Interviewer: The target is a BrnT family toxin: MKTTFHQIAFEWDDHNIHKNWEKHKVKYTESEEVFLNNPVIVDIDKSKILYHEDRKIAYGETDGNRLIFIAFTIRNNKIRVVSSRDMSRKERRFYEDTKKAAGL

The starting minibinder is: SDESNIEWIKILIQLALRNDEASPVANVRSLARELRAKVKSPEFEELYDELSEALDENQRRIERRRRQQQ

Computed backbone of the complex, before any changes:
């Protein structure tokens, strides 16, 4: 029997829900939009100090076309956003090149 | 671990189903193949097949869009 998939779920708590607004003026809702707007996903297990942390990267756009970098992990079958900020110039180039190579 | 990798592929499937353009296809197939080499279970194989179907459908949507733009 095929597995039924549910809508993408996010894990927000008092520690992370406002953090990226405070630091980078990225609302938690903008972070969610990135995952719904055809993100480029990179799996980087490069917590070089802490071998046990599997962080992943998403690059994408908000509904307002803001270009956002997200570092996240998977926890309890949900996306847990760790860091969310505007892309650097180098990251924007990577994002655009990756979309072009994929035919977008 | 196998359990965390199963969680990861479940999220990849949700991303592929919700997003209909090539970024899930280009990077996600490679990620899924790497996970497949690590996780040996019937559950993972079923999820891998489901992800492959979602990515194939996304690729067909992209190709249809390109044909309509010619």
């Amino acid at each position: 029997m095929k597995t039924t998939f549910h809508q993408i779920a996010f894990e927000w708590d008092d520690h992370n829900i406002h953090k990226n607004w405070e630091k980078h003026k990225v609302k938690y809702t903008e972070s969610e939009e990135v995952f719904l707007n055809n993100p480029v996903i990179v799996d980087i297990d490069k917590s070089k100090i802490l071998y046990h942390e599997d962080r992943k990267i998403a690059y994408g756009e908000t509904d307002g076309n803001r270009l956002i970098f997200i570092a996240f992990t998977i926890r309890n079958n949900k996306i847990r956003v760790v860091s969310s900020r505007d892309m650097s110039r180098k990251e924007r180039r990577f994002y655009e090149d990756t979309k072009k190579a994929a035919g977008l | 671990s196998d359990e965390s990798n199963i969680e990861w592929i479940k999220i990849l499937i949700q991303l592929a189903l919700r997003n209909d353009e090539a970024s899930p296809v280009a990077n996600v197939r490679s990620l899924a193949r790497e996970l497949r080499a690590k996780v040996k279970s019937p559950e993972f194989e079923e999820l891998y097949d489901e992800l492959s179907e979602a990515l194939d459908e996304n690729q067909r949507r992209i190709e249809r869009r390109r044909r309509q733009q010619q």

Designer: All structures and binding outcomes here are computed predictions, not laboratory measurements.

Interviewer: How would mutating the binder's tryptophan 8 to glutamine change engagement with the target?

Designer: It greatly weakens predicted engagement. Trp8, in helix 1, lies against target Ile41, Asp43, Lys56, Phe72 and Ile74 and hydrogen-bonds to Asp43. The mutant has no reliable placement, probably because a smaller, polar side chain cannot cover that largely hydrophobic patch.

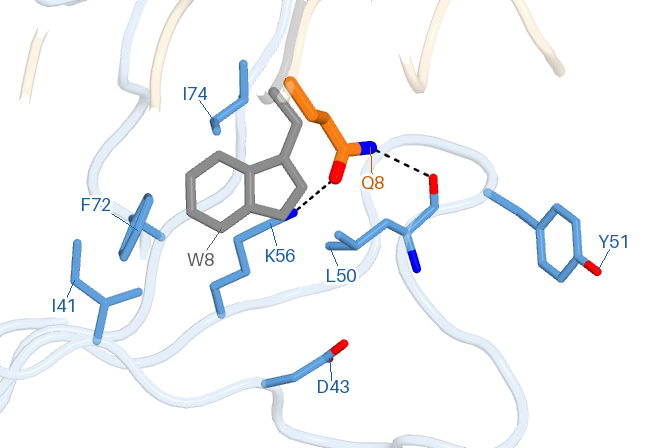
Tryptophan 8 (gray) to glutamine (orange), with target residues including Ile41, Asp43 and Phe72 in blue. Each close-up shows one of several predicted models, with close polar atoms joined by dashes; the discussion ignores those that don't recur across predictions.

Interviewer: Does leucine 31 to isoleucine improve or worsen binding?

Designer: It improves predicted binding, and this mutant becomes the working design. Both side chains reach from helix 2 to target Ile41 and Asp43. Isoleucine's branching may fit better, though the contacts show no difference.

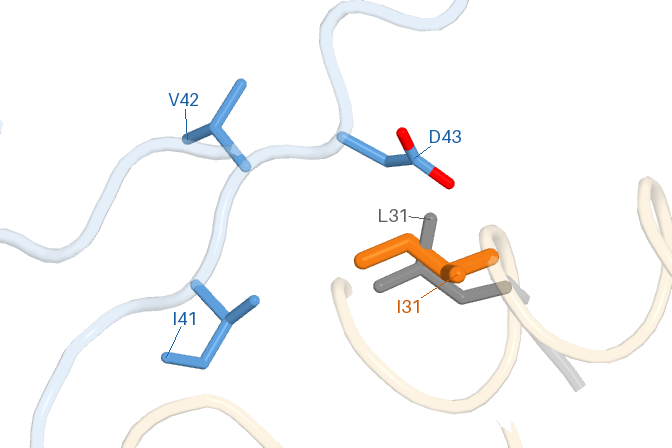
Leucine 31 to isoleucine, beside target Ile41, Val42 and Asp43.

Interviewer: Do tryptophan 8 to phenylalanine and leucine 17 to asparagine together favour binding?

Designer: They are predicted to disfavour it. Phe8 loses target Phe72 and the hydrogen bond to Asp43, while Asn17 gives up leucine's contact with target Phe5. The binder shifts, and its Asn19 and Glu21 lose contacts with target Asn38.

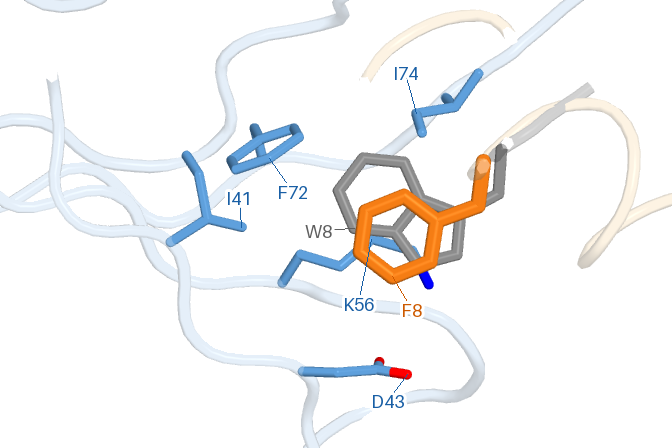
Tryptophan 8 to phenylalanine, beside target Asp43, Phe72 and Ile74.

Interviewer: Which binds more tightly, the working design or the mutant with only tryptophan 8 to phenylalanine?

Designer: The working design, according to the prediction. Phe8 again misses target Phe72 and the Asp43 hydrogen bond, and binder Ile31 also loses Asp43. An aromatic ring alone seems insufficient without tryptophan's breadth and NH donor.

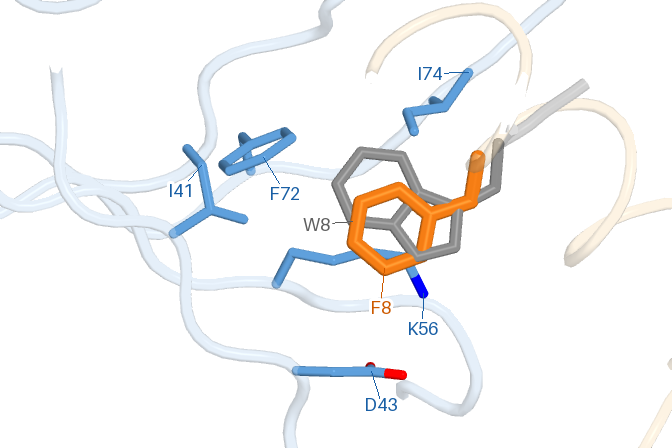
Tryptophan 8 to phenylalanine, with target Ile41, Asp43 and Phe72.

Interviewer: How would leucine 15 to aspartate, with arginine 66 to glutamine, change engagement?

Designer: Modelled engagement falls sharply, leaving no dependable pose. Leu15 in helix 1 nestles against target Ile8, Phe35 and Ile41, whereas Arg66 in helix 3 only grazes target Gly103. Burying a charge among hydrophobic residues is the likelier cause, but neither mutation is isolated.

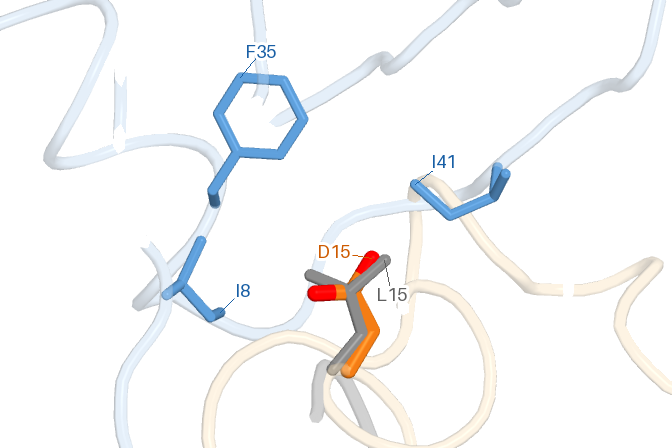
Leucine 15 to aspartate, overlaid on the earlier pose beside target Ile8, Phe35 and Ile41.

Interviewer: Is binding better or worse with tryptophan 8 to valine and asparagine 19 to threonine?

Designer: It is predicted to be far worse, with no convincing placement. Valine lacks tryptophan's reach, and threonine may not reproduce the hydrogen bonds from loop residue Asn19 to the target backbone at Phe35, Asn37 and Asn38. Either could be responsible.

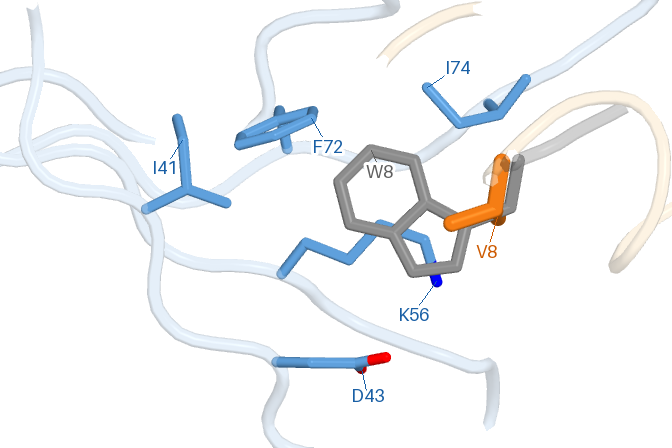
Tryptophan 8 to valine, overlaid on the earlier pose beside target Ile41, Phe72 and Ile74.

Interviewer: Does lysine 38 to valine favour or disfavour binding?

Designer: Neither, in the prediction, so lysine stays. This helix 2 residue only brushes target Asp45, and valine makes no lasting contact, so little seems to be lost.

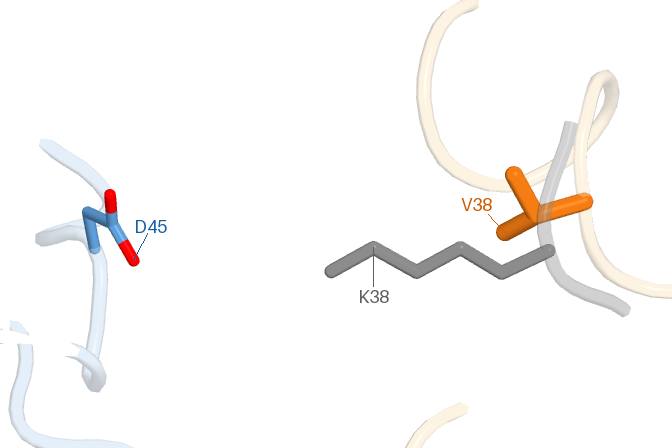
Lysine 38 to valine, near target Asp45.

Interviewer: Which binds more tightly, the working design or a mutant with glutamine 14 to glycine and asparagine 27 to glutamine?

Designer: The mutant is expected to, and both mutations carry forward. Gln14 rests on target His6; Gly14 only skims His6 and Ile8, while binder Lys10 and Ile13 now meet His6. Removing the side chain may let helix 1 settle closer. In helix 2, Gln27 keeps light contact with target Val40 and Ile41 and just reaches Phe94 and Thr98. Either mutation could supply the gain.

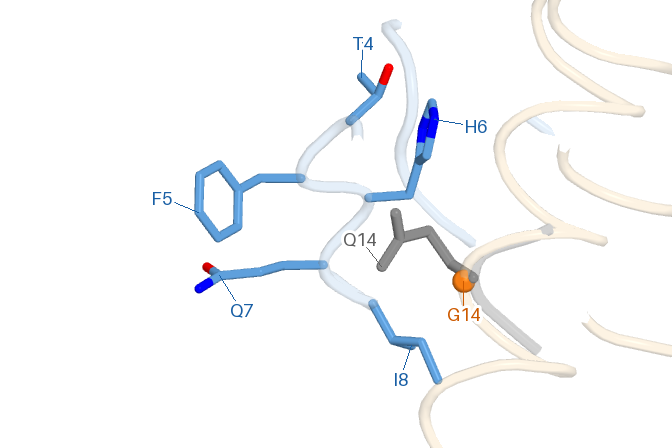
Glutamine 14 to glycine, beside target Phe5, His6 and Ile8.

Interviewer: How would asparagine 19 to isoleucine, with glutamate 34 to arginine, affect engagement?

Designer: Predicted engagement is far weaker, and the placement becomes uncertain. Isoleucine's side chain cannot replace Asn19's hydrogen bonds to the target backbone. Glu34 in helix 2 has no regular target partner, but reversing its charge could also matter.

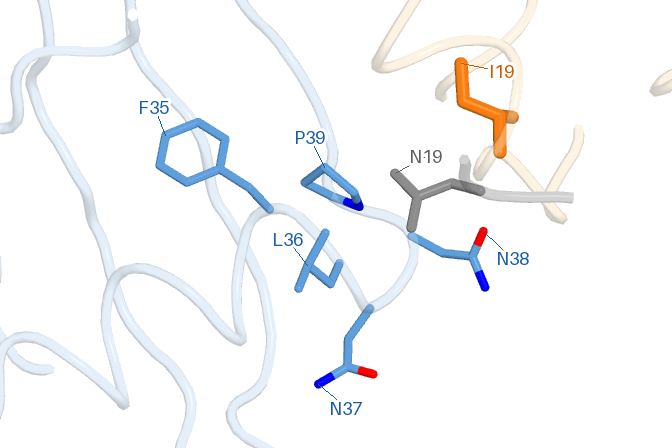
Asparagine 19 to isoleucine, overlaid on the earlier pose beside target Phe35, Asn37 and Asn38.

Interviewer: Do proline 24 to phenylalanine and glutamate 34 to arginine improve or worsen binding?

Designer: They greatly worsen computed binding, and no trustworthy pose emerges. Pro24, early in helix 2, sits against target Val40, Thr98 and Ala102. Arg34 is shared with the previous mutant, which makes it a suspect without proving the case.

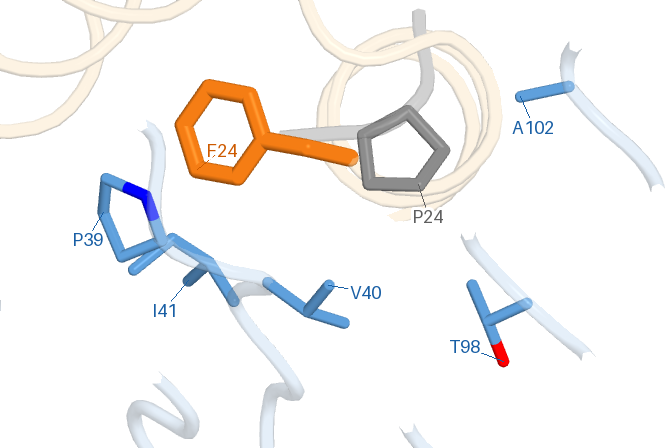
Proline 24 to phenylalanine, overlaid on the earlier pose beside target Val40, Thr98 and Ala102.

Interviewer: Does leucine 51 to alanine favour or disfavour binding?

Designer: It strongly disfavours predicted binding, leaving no settled pose. Leu51 in helix 3 has no consistent target contact, so the interface does not explain this. It may support the binder's own fold.

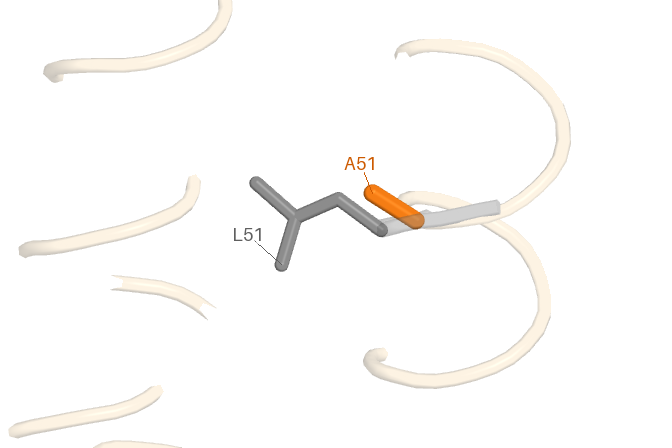
Leucine 51 to alanine, overlaid on the earlier pose with no target residue close enough to draw.

Interviewer: Which holds the target more tightly, the working design or a mutant with isoleucine 31 to leucine and lysine 38 to arginine?

Designer: The working design, by a wide predicted margin. Leu31 keeps target Asp43 but loses Ile41, and binder Lys10 loses target His6. Lys38 sits near the like-charged target Lys46, while Arg38 finds no stable partner. This fits the earlier preference for Ile31, though arginine may contribute.

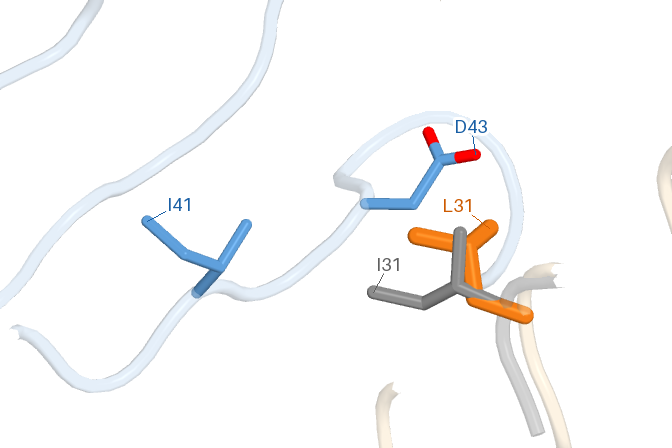
Isoleucine 31 to leucine, beside target Ile41 and Asp43.

Interviewer: How would isoleucine 11 to valine, with proline 24 to phenylalanine, change engagement?

Designer: They strengthen modelled engagement, and both join the working design. Val11 in helix 1 keeps target Ile74 and Ile79 and adds Asn77, while Phe24 trades proline's partners for target Pro39. Binder Glu7 gains a hydrogen bond to the target's Asn76 backbone, and binder Glu21 and Lys38 form salt bridges with target Lys99 and Asp45, respectively. These gains apparently outweigh lost contacts from binder Leu15, Asn19 and Glu21 to target Ile41, Asn37 and Leu104. Neither mutation earns sole credit, but tolerance of Phe24 here adds suspicion to Arg34.

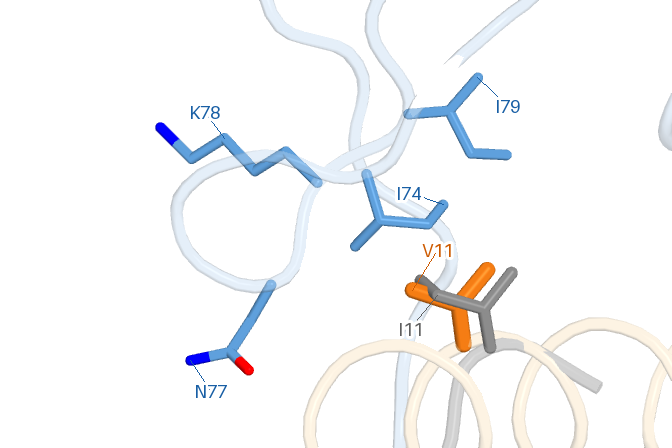
Isoleucine 11 to valine, beside target Ile74, Asn77 and Ile79.

Interviewer: Does glutamate 21 to serine improve or worsen binding?

Designer: Neither; the prediction looks neutral, and glutamate stays. Serine loses the salt bridge to target Lys99 but still touches target Asn38 and hydrogen-bonds to it through its own backbone. That suggests the bridge is dispensable at this loop position.

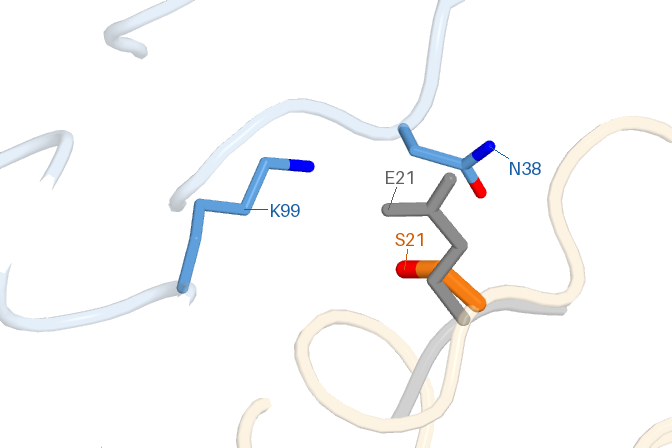
Glutamate 21 to serine, beside target Asn38 and Lys99.

Interviewer: Do tryptophan 8 to leucine and glycine 14 to alanine favour binding?

Designer: They disfavour computed binding. Leu8 keeps target Lys56 and Ile74 but loses Ile41, Phe72 and the Asp43 hydrogen bond, and binder Ile31 loses Asp43 too. Ala14 leans on target Ile8, and binder Glu7 and Phe24 gain contacts, apparently without compensating. Losing tryptophan is the probable cause, although alanine's effect is not isolated.

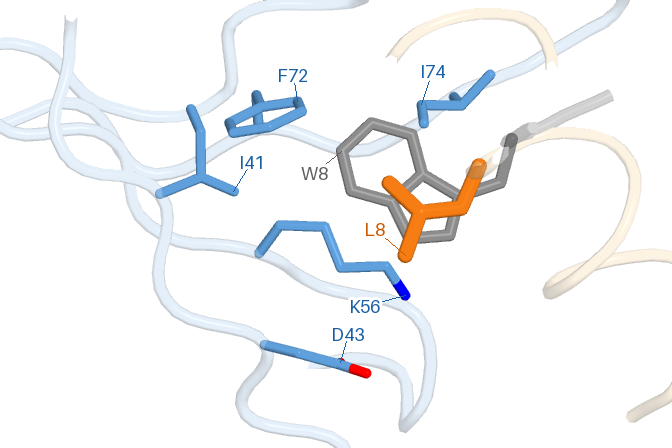
Tryptophan 8 to leucine, beside target Lys56, Phe72 and Ile74.

Interviewer: Which binds more tightly, the leucine 17 to methionine mutant or the working design?

Designer: They look equivalent in the prediction, so leucine stays. Either helix 1 side chain merely grazes target His6. Binder Ala22 and Arg66 lose target Ala102, and binder Lys38 loses its bridge to target Asp45, at no evident cost.

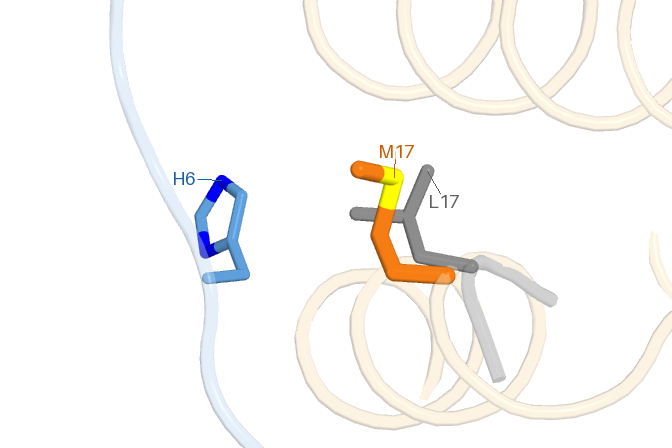
Leucine 17 to methionine, near target His6.

Interviewer: How would glutamine 27 to isoleucine change engagement?

Designer: It greatly weakens predicted engagement. Gln27 lies against target Val40, whereas the mutant cannot be placed reliably. A branched, nonpolar side chain may fit poorly where both asparagine and glutamine are accommodated.

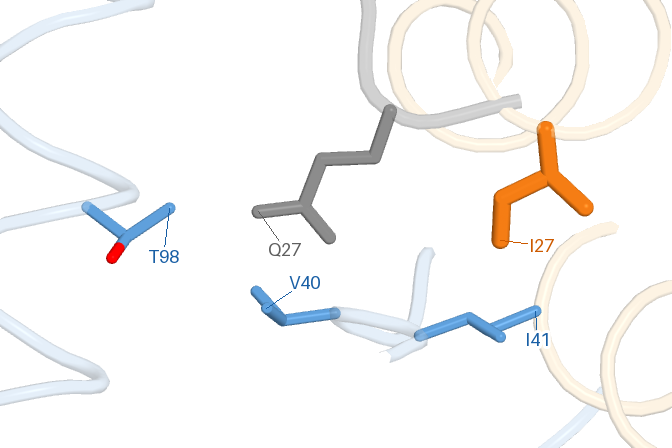
Glutamine 27 to isoleucine, overlaid on the earlier pose beside target Val40, Ile41 and Thr98.

Interviewer: Which design is best overall?

Designer: The one carrying Val11, Gly14, Phe24, Gln27 and Ile31. It has a confidently modelled interface and is predicted to bind far better than the start.

Its sequence is: SDESNIEWIKVLIGLALRNDEASFVAQVRSIARELRAKVKSPEFEELYDELSEALDENQRRIERRRRQQQ

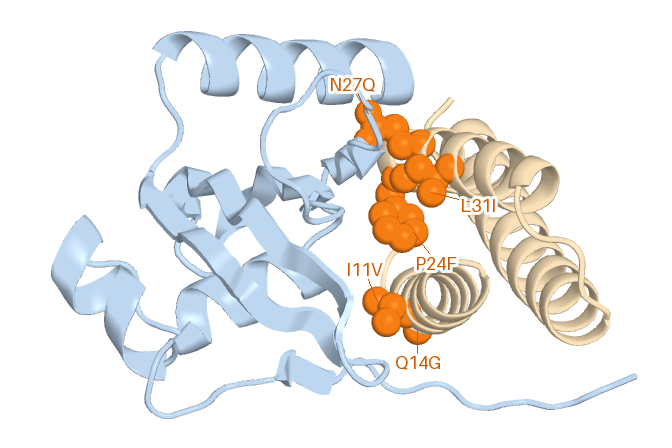
The final complex, with the target pale blue, the binder pale orange and side chains that differ from the start as orange spheres.

Interviewer: What does this target want from a binder?

Designer: The predictions most clearly favour tryptophan at binder position 8, spanning target Ile41, Lys56, Phe72 and Ile74 while hydrogen-bonding to Asp43. They also favour isoleucine at 31, against target Ile41 and Asp43, and an amide at 27, beside target Val40. With less certainty, since the evidence comes from paired mutations, they favour a hydrophobic Leu15 against target Ile8 and Phe35, Asn19 bonding to the target backbone, and Gly14, Val11 and Phe24.

They argue against shrinking binder Trp8 or Leu51 and against isoleucine at 27, and more tentatively against aspartate at 15, branched residues at 19 and arginine at 34. Binder positions 17 and 21 look more forgiving, and the salt bridges appear to matter less than well-fitted packing.